# Substitutions in a minibinder against a Fibrobacteraceae aspartyl protease

The target is an aspartyl protease from Fibrobacteraceae.

Target sequence: MPLVITESFNLDTNLLCSPCLVYDPLTGNSCHAKAIWDTGATLSCISPNIAKTLNLSAVGTTTNHTANGSTASNKHIVDIAIGNIRFQKIAVTAPPLPDDFVLIGMDLIGLGKFTVQNMNENGEVKKVLTLELP

Starting binder: MKKLKKKYFLDKDEKGFPAVNGITDILNNPKDTFDKDYLIALLKKSIKTASPENKEIYKESIEIVKAQ

The two are predicted to dock like this:
Amino acid sequence: MPLVITESFNLDTNLLCSPCLVYDPLTGNSCHAKAIWDTGATLSCISPNIAKTLNLSAVGTTTNHTANGSTASNKHIVDIAIGNIRFQKIAVTAPPLPDDFVLIGMDLIGLGKFTVQNMNENGEVKKVLTLELP
Amino acid sequence: MKKLKKKYFLDKDEKGFPAVNGITDILNNPKDTFDKDYLIALLKKSIKTASPENKEIYKESIEIVKAQ
């Protein structure tokens, strides 16, 4: 049986943002977060607030190179649950993202067939995102 | 078990629902520093609920971590 995430958005949205849960896989503790689907991100990330809330163990550090210079960020191992699929034991960085944001990057998007398209749902046109894992 | 790219494999969460597991990607990345004791604890926890096929993946992973 194929694993599929499907999310619907208002047609005029410019931010593909889905509710998710982030877990510390060692303790099982979780918190709610806002997952931004970001094909421009090479690796998935969590905000430092999420790491603080879950009291995640930092297992290393990395340097992120941005247009404004270099920043250091922690590395963590998390689970991320979106829709009916749980991504388990995913290595993420914690760059200075605000609030409770998570970036879902190409490390996860690239595992399957990713589409974003306008679809008619009962007379209302919606923006529909799918990720289908093989 | 469906075939994934070498980085990820199918597994089940603690409630038996489908999951995509990235532990092999973590172990295959030599540029990252990971706490050895943390990885072993995580792998041992994962064995408790894993399918027989996936238990072998976790057991092999533990030996890889110990050898480093």

Every structure here is modeled, and every binding outcome is a prediction, not a measurement.

## I26V/D32Q/L39M

Keep, cut or indifferent?

Result: Indifferent; predicted binding is about flat, so the starting design stays. Binder Val26 covers target Ile77 and Ala91 as isoleucine does. Loop residue Gln32 trades a salt bridge with target Lys75 for a hydrogen bond, and position 39 remains peripheral.

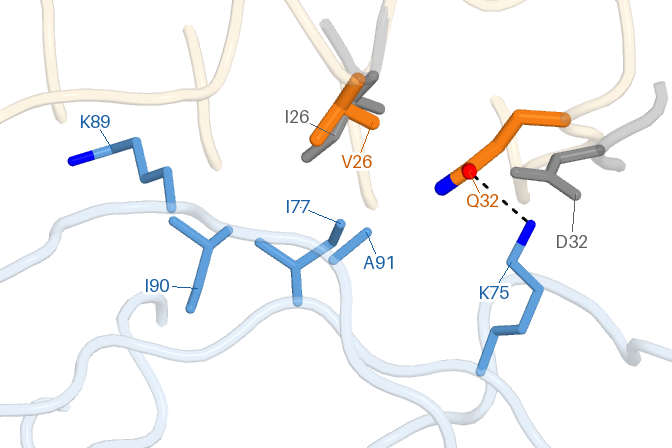
I26V and D32Q near target Lys75, Ile77 and Ala91, with old side chains gray, new ones orange and target residues blue. Each close-up shows one of several predicted models, with close polar atoms joined by dashes; some don't hold up in repeat predictions, and the text doesn't count them.

## Y8F/V20I

Would this mutant lose grip on the target?

Result: No, its predicted grip tightens, and both substitutions carry forward. Without the hydroxyl, binder loop residue Phe8 reaches target Ile90 and Leu108 as well as Leu111. The longer Ile20 keeps its strand's backbone hydrogen bonds to target Arg86 and Gln88 and adds Phe87. Either could help by burying hydrophobic surface.

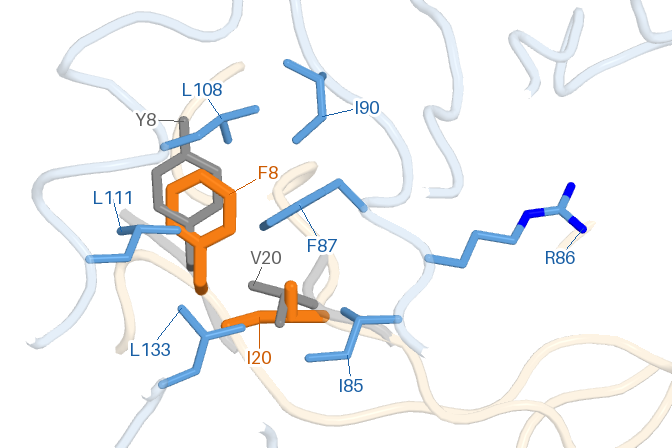
V20I and Y8F near target Phe87, Ile90, Leu108 and Leu111.

## F8N/D13E/L42P/Y58F

Is this set worth adopting?

Result: No, predicted binding declines sharply, though no reliable bound structure emerges. Proline may disrupt the binder's second helix, where Leu42 rests against target Pro25, Ile77 and Lys89. Polar Asn8 also seems ill suited to the target's hydrophobic patch.

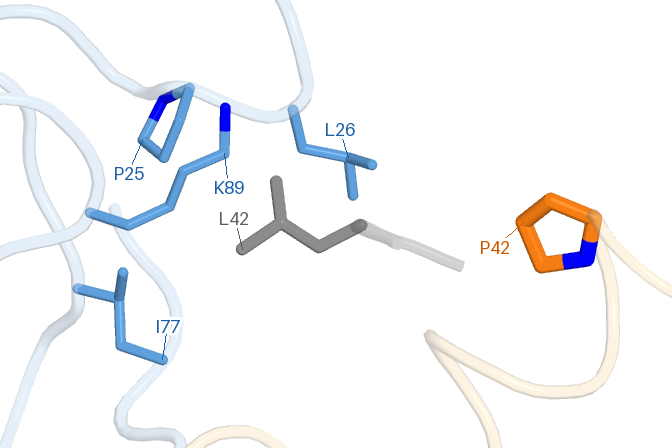
L42P, overlaid on the earlier pose, near target Pro25, Ile77 and Lys89.

## I23M/L42M/K45A

Is this a better binder than the best design so far?

Result: No, it is predicted to be much poorer. Both methionines keep their predecessors' contacts. Ala45, in the binder's second helix, cannot make lysine's hydrogen bonds to the backbone of target Pro25 and Leu26, a plausible cost.

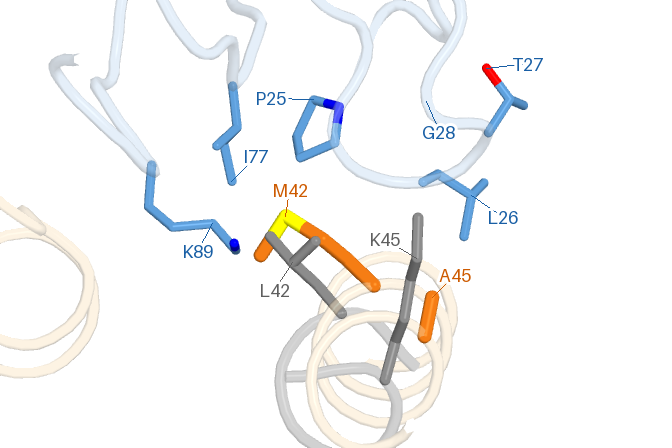
L42M and K45A near target Pro25, Leu26, Ile77 and Lys89.

## D13Y/I20W/G22Q/Y38M

How does this mutant rank against the best design so far?

Result: Far below it in predicted binding, with its placement uncertain. Binder Tyr13 gives up the charge that pairs with target Arg86, Trp20 and Gln22 may crowd the paired strands, and Met38 removes a ring lying against target Leu26, Val59 and Ile77.

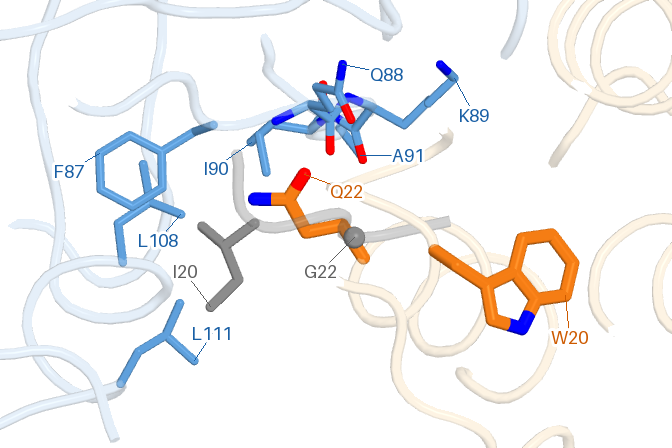
G22Q and I20W, overlaid on the earlier pose, near target Phe87, Gln88 and Leu111.

## F8Y/F17R/N21V

Does binding improve?

Result: Yes, predicted binding improves, and all three carry forward. On the binder's second strand, Val21 trades a hydrogen bond to target Gln88 for nonpolar contact with Gln88 and Lys89; valine's preference for strands may help. Arg17 keeps phenylalanine's neighbors, target Asn84 and Ile85. Tyr8 retains only target Leu111, so the wider reach of Phe8 appears dispensable.

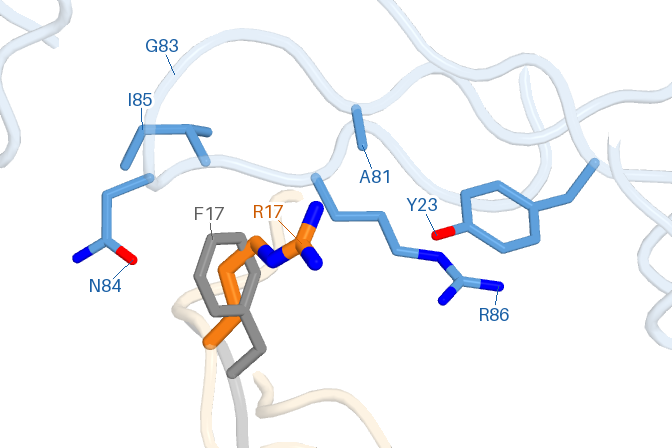
F17R near target Asn84, Ile85 and Arg86.

## I20F/T33V/F34W/L42M

What is the call: keep, cut or indifferent?

Result: Cut; predicted binding worsens greatly, and the binder shifts. Its Phe20 leaves target Leu3 and Leu133 for Leu111. Loop residue Trp34 loses target Lys75 and Ile77, and Met42 loses target Leu26. The larger rings may fit poorly.

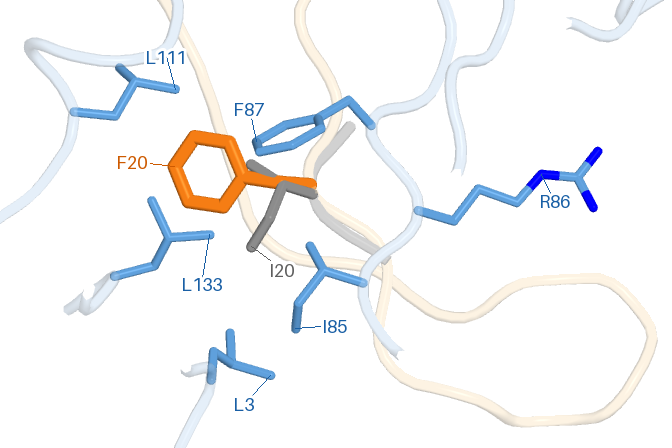
I20F near target Leu3, Phe87, Leu111 and Leu133.

## R17M/A19I/I20V/K31E

Would these substitutions loosen the binder's grip?

Result: Yes, considerably, in the prediction. Binder Met17 loses target Ile85, and the shorter Val20 gains it but loses Leu3. Ile19 adds no new partner. Binder Asp13 and Glu14 both lose salt bridges to target Arg86, which may matter more.

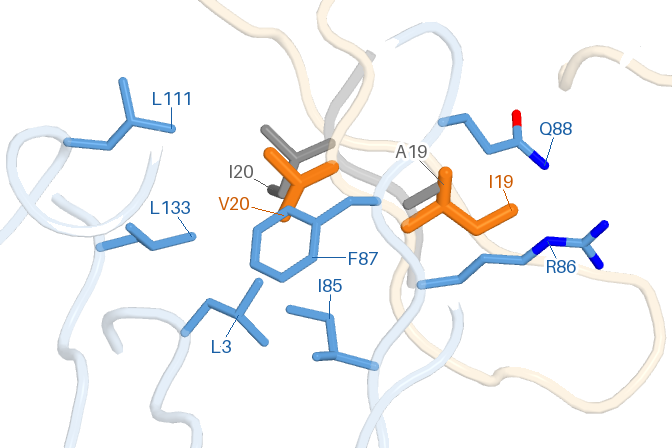
I20V and A19I near target Leu3, Phe87 and Gln88.

## I20Q/T33V

Is this pair worth keeping?

Result: No, predicted binding falls steeply. Binder Gln20 brings a polar amide into a hydrophobic site, losing target Leu3, Leu133 and the backbone bond to Arg86. That seems to outweigh a new backbone bond from binder Val33 to target Gly60.

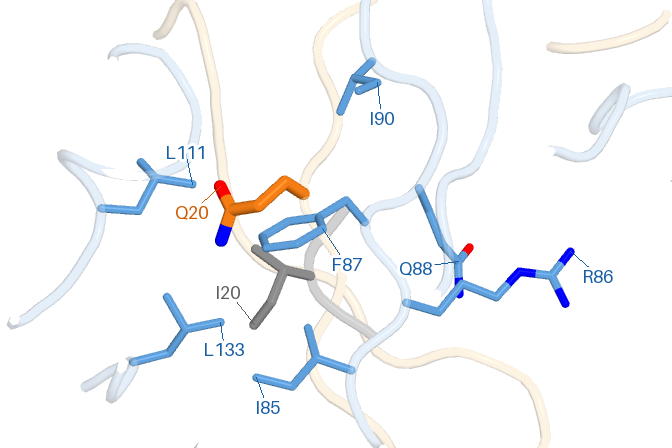
I20Q near target Arg86, Phe87 and Leu133.

## D13V/D32Y/D35L

Does this mutant bind better than the best design so far?

Result: No, it is predicted to bind far worse, and the model cannot place it with confidence. Binder Asp13 and Asp32 form salt bridges with target Arg86 and Lys75, which neither replacement can make. Position 32 has already tolerated a neutral residue, making Asp13 the likelier loss.

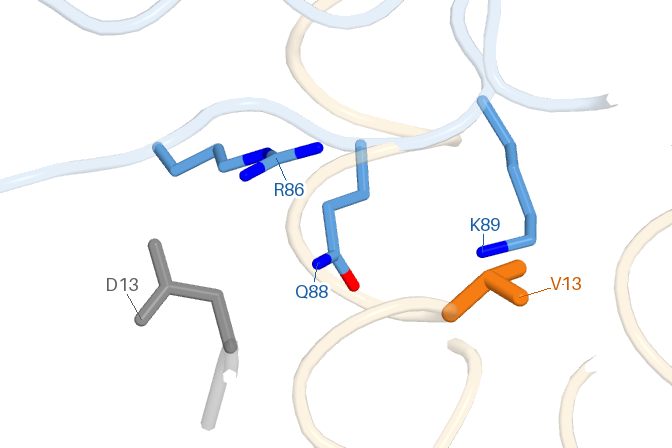
D13V, overlaid on the earlier pose, near target Arg86 and Gln88.

## I20V/G22V/I23V/S61I

Where does this mutant rank?

Result: Below the best design so far in predicted binding. Binder Val22 reaches target Leu108, but neighboring Val21 loses Gln88 and Lys89, and Val23 loses its backbone bond to Lys89. Replacing flexible glycine may strain the turn into the first helix. Ile61 lies away from the interface.

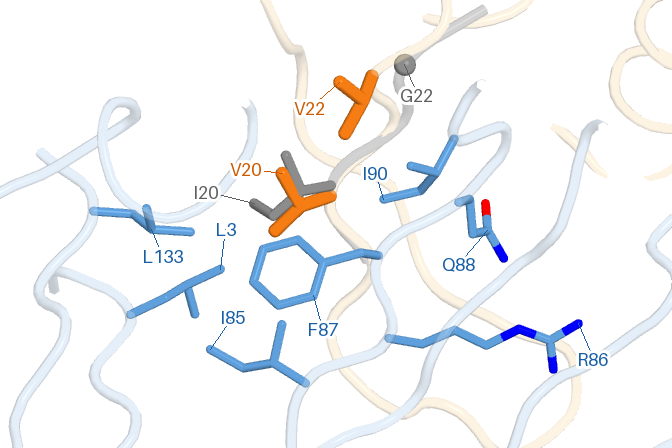
I20V and G22V near target Leu3, Phe87 and Gln88.

## R17I/I20V/G22V

Is there any gain in binding?

Result: No, the prediction is a large decline. Binder Ile17 loses target Ile85 and only grazes Asn84. The same losses at binder positions 21 and 23 recur with Ile23 intact, pointing toward Val22, although Val20 is also shared.

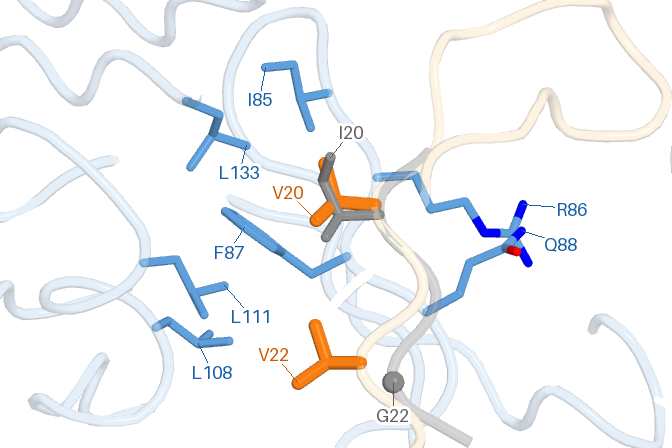
I20V and G22V near target Phe87, Leu108 and Leu111.

## D13Q/T33S

Should this pair be kept or cut, or is it neutral?

Result: Cut; predicted binding is much worse. Neutral Gln13, on the binder's first strand, loses both the salt bridge and the close contact with target Arg86. Ser33 stays marginal, like threonine, so the missing charge is the likelier cause.

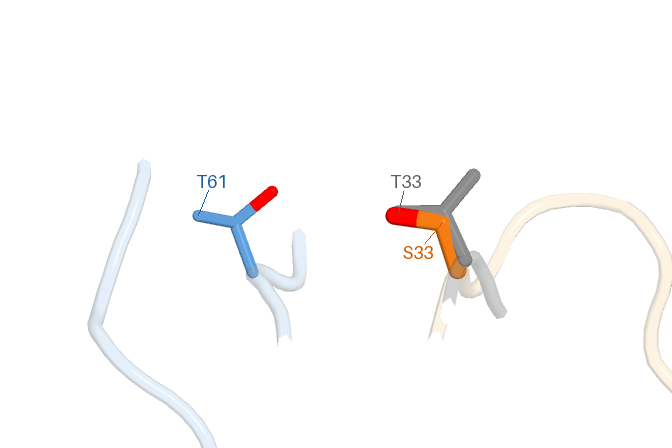
T33S near target Thr61.

## L10K/K15N/D32W/A41L

Would the binder's hold weaken?

Result: No, it is predicted to tighten, and all four carry forward. Binder Trp32 exchanges a salt bridge for broad contact with target Leu43, Thr62, Lys75, Ala91 and Thr93, probably burying much more surface. Helical Leu41 reaches target Leu26 better than alanine. Lys10 keeps target Leu3 and adds a hydrogen bond to the Pro134 backbone, while Asn15 has no lasting partner. No single substitution can be credited.

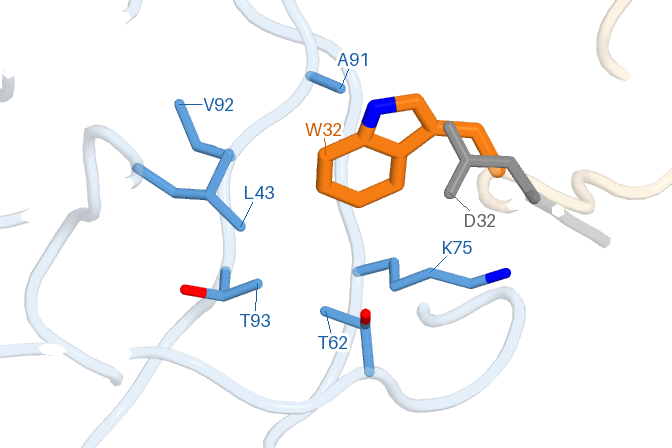
D32W near target Leu43, Thr62, Lys75, Ala91 and Thr93.

## T33W/D35L

Does this pair merit adoption?

Result: No, predicted binding declines. Binder Leu35 gains target Val59, but Trp33 loses threonine's hydrogen bonding to Lys75. Neighboring Trp32 slips off target Leu43 and Thr93, suggesting that the added bulk displaces the loop.

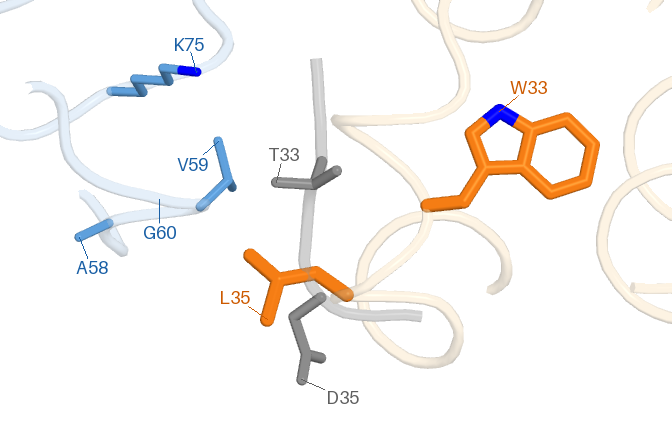
D35L and T33W near target Val59 and Lys75.

## I20V/W32D/L41A/Q68L

Is this the better binder?

Result: No, it is predicted to be poorer than the best design so far. Binder Asp32 regains its salt bridge to target Lys75 but surrenders tryptophan's broad coverage, and Ala41 withdraws from target Leu26. This supports Trp32 and Leu41, although Val20 also swaps target Leu3 for Phe87. Terminal Leu68 stays clear of the target.

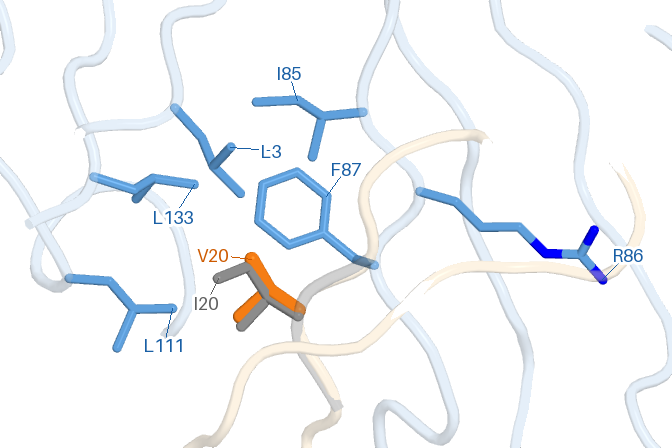
I20V near target Leu3, Phe87 and Leu133.

## I23L/L41H

How should this mutant be ranked?

Result: Below the best design so far, by prediction. Leu23, in the binder's first helix, loses the backbone bond and snug fit with target Lys89, perhaps because it branches differently. His41 still meets target Leu26 but is a more polar partner.

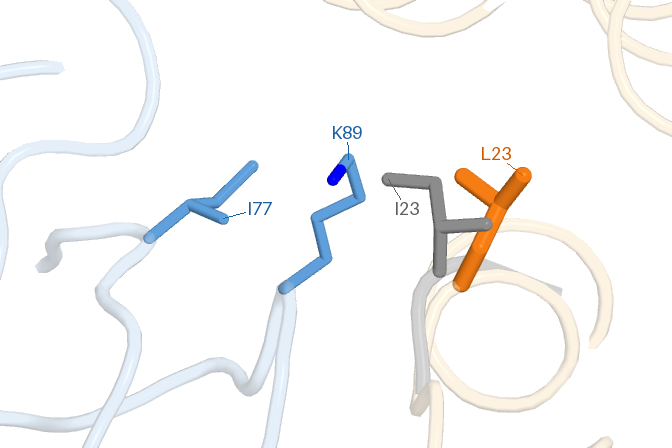
I23L near target Ile77 and Lys89.

## I20M/L39E

Has binding improved?

Result: No, predicted binding drops heavily, without a trustworthy docked structure. Flexible Met20 may support the binder's strand less well than isoleucine. Leu39 hardly meets target Ile77, so a charge there might instead disturb the binder's fold. Contacts cannot settle this.

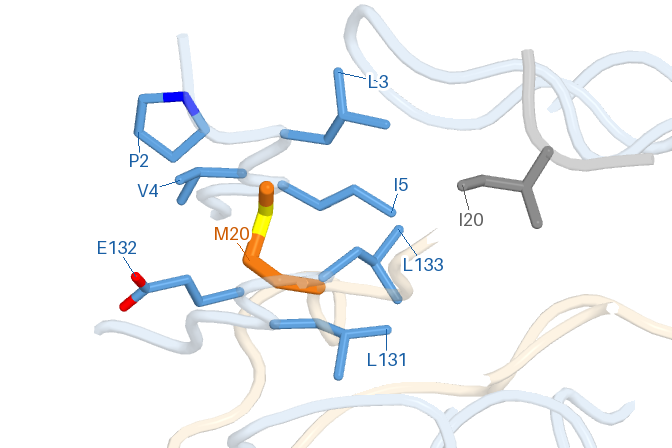
I20M, overlaid on the earlier pose, near target Leu3 and Leu133.

## The overall best design

The best design carries L10K/K15N/F17R/V20I/N21V/D32W/A41L. It is predicted to bind far better than the start, with a confidently modeled interface.

Final binder: MKKLKKKYFKDKDENGRPAIVGITDILNNPKWTFDKDYLILLLKKSIKTASPENKEIYKESIEIVKAQ

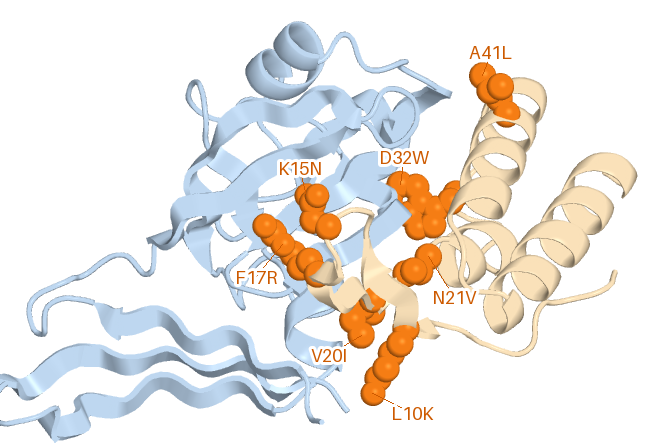
The final complex, with the target pale blue, the binder pale orange and side chains that differ from the start as orange spheres.

## What this target wants from a binder

The predictions favor a binder segment, positions 18 to 23, whose backbone pairs with target Arg86, Gln88 and Lys89. Its preferred side chains are branched and hydrophobic at Ile20, Val21 and Ile23, with glycine at 22. Beside it, acidic Asp13 and Glu14 meet target Arg86. Every mutant replacing Asp13 fares far worse, even with glutamate, though always alongside other substitutions.

They also favor broad nonpolar coverage: binder Trp32 over the patch around target Lys75 and Ala91, Phe34 against target Val59 and Ile77, and Tyr38, Leu41 and Leu42 around target Leu26. Binder Thr33 and Lys45 add hydrogen bonds to target Lys75 and the Leu26 backbone.

The predictions discourage aromatic or polar residues at binder position 20, side chains at 22, extra bulk at 33 or 34, and replacing Leu42 or Lys45. These preferences are inferred from combined substitutions.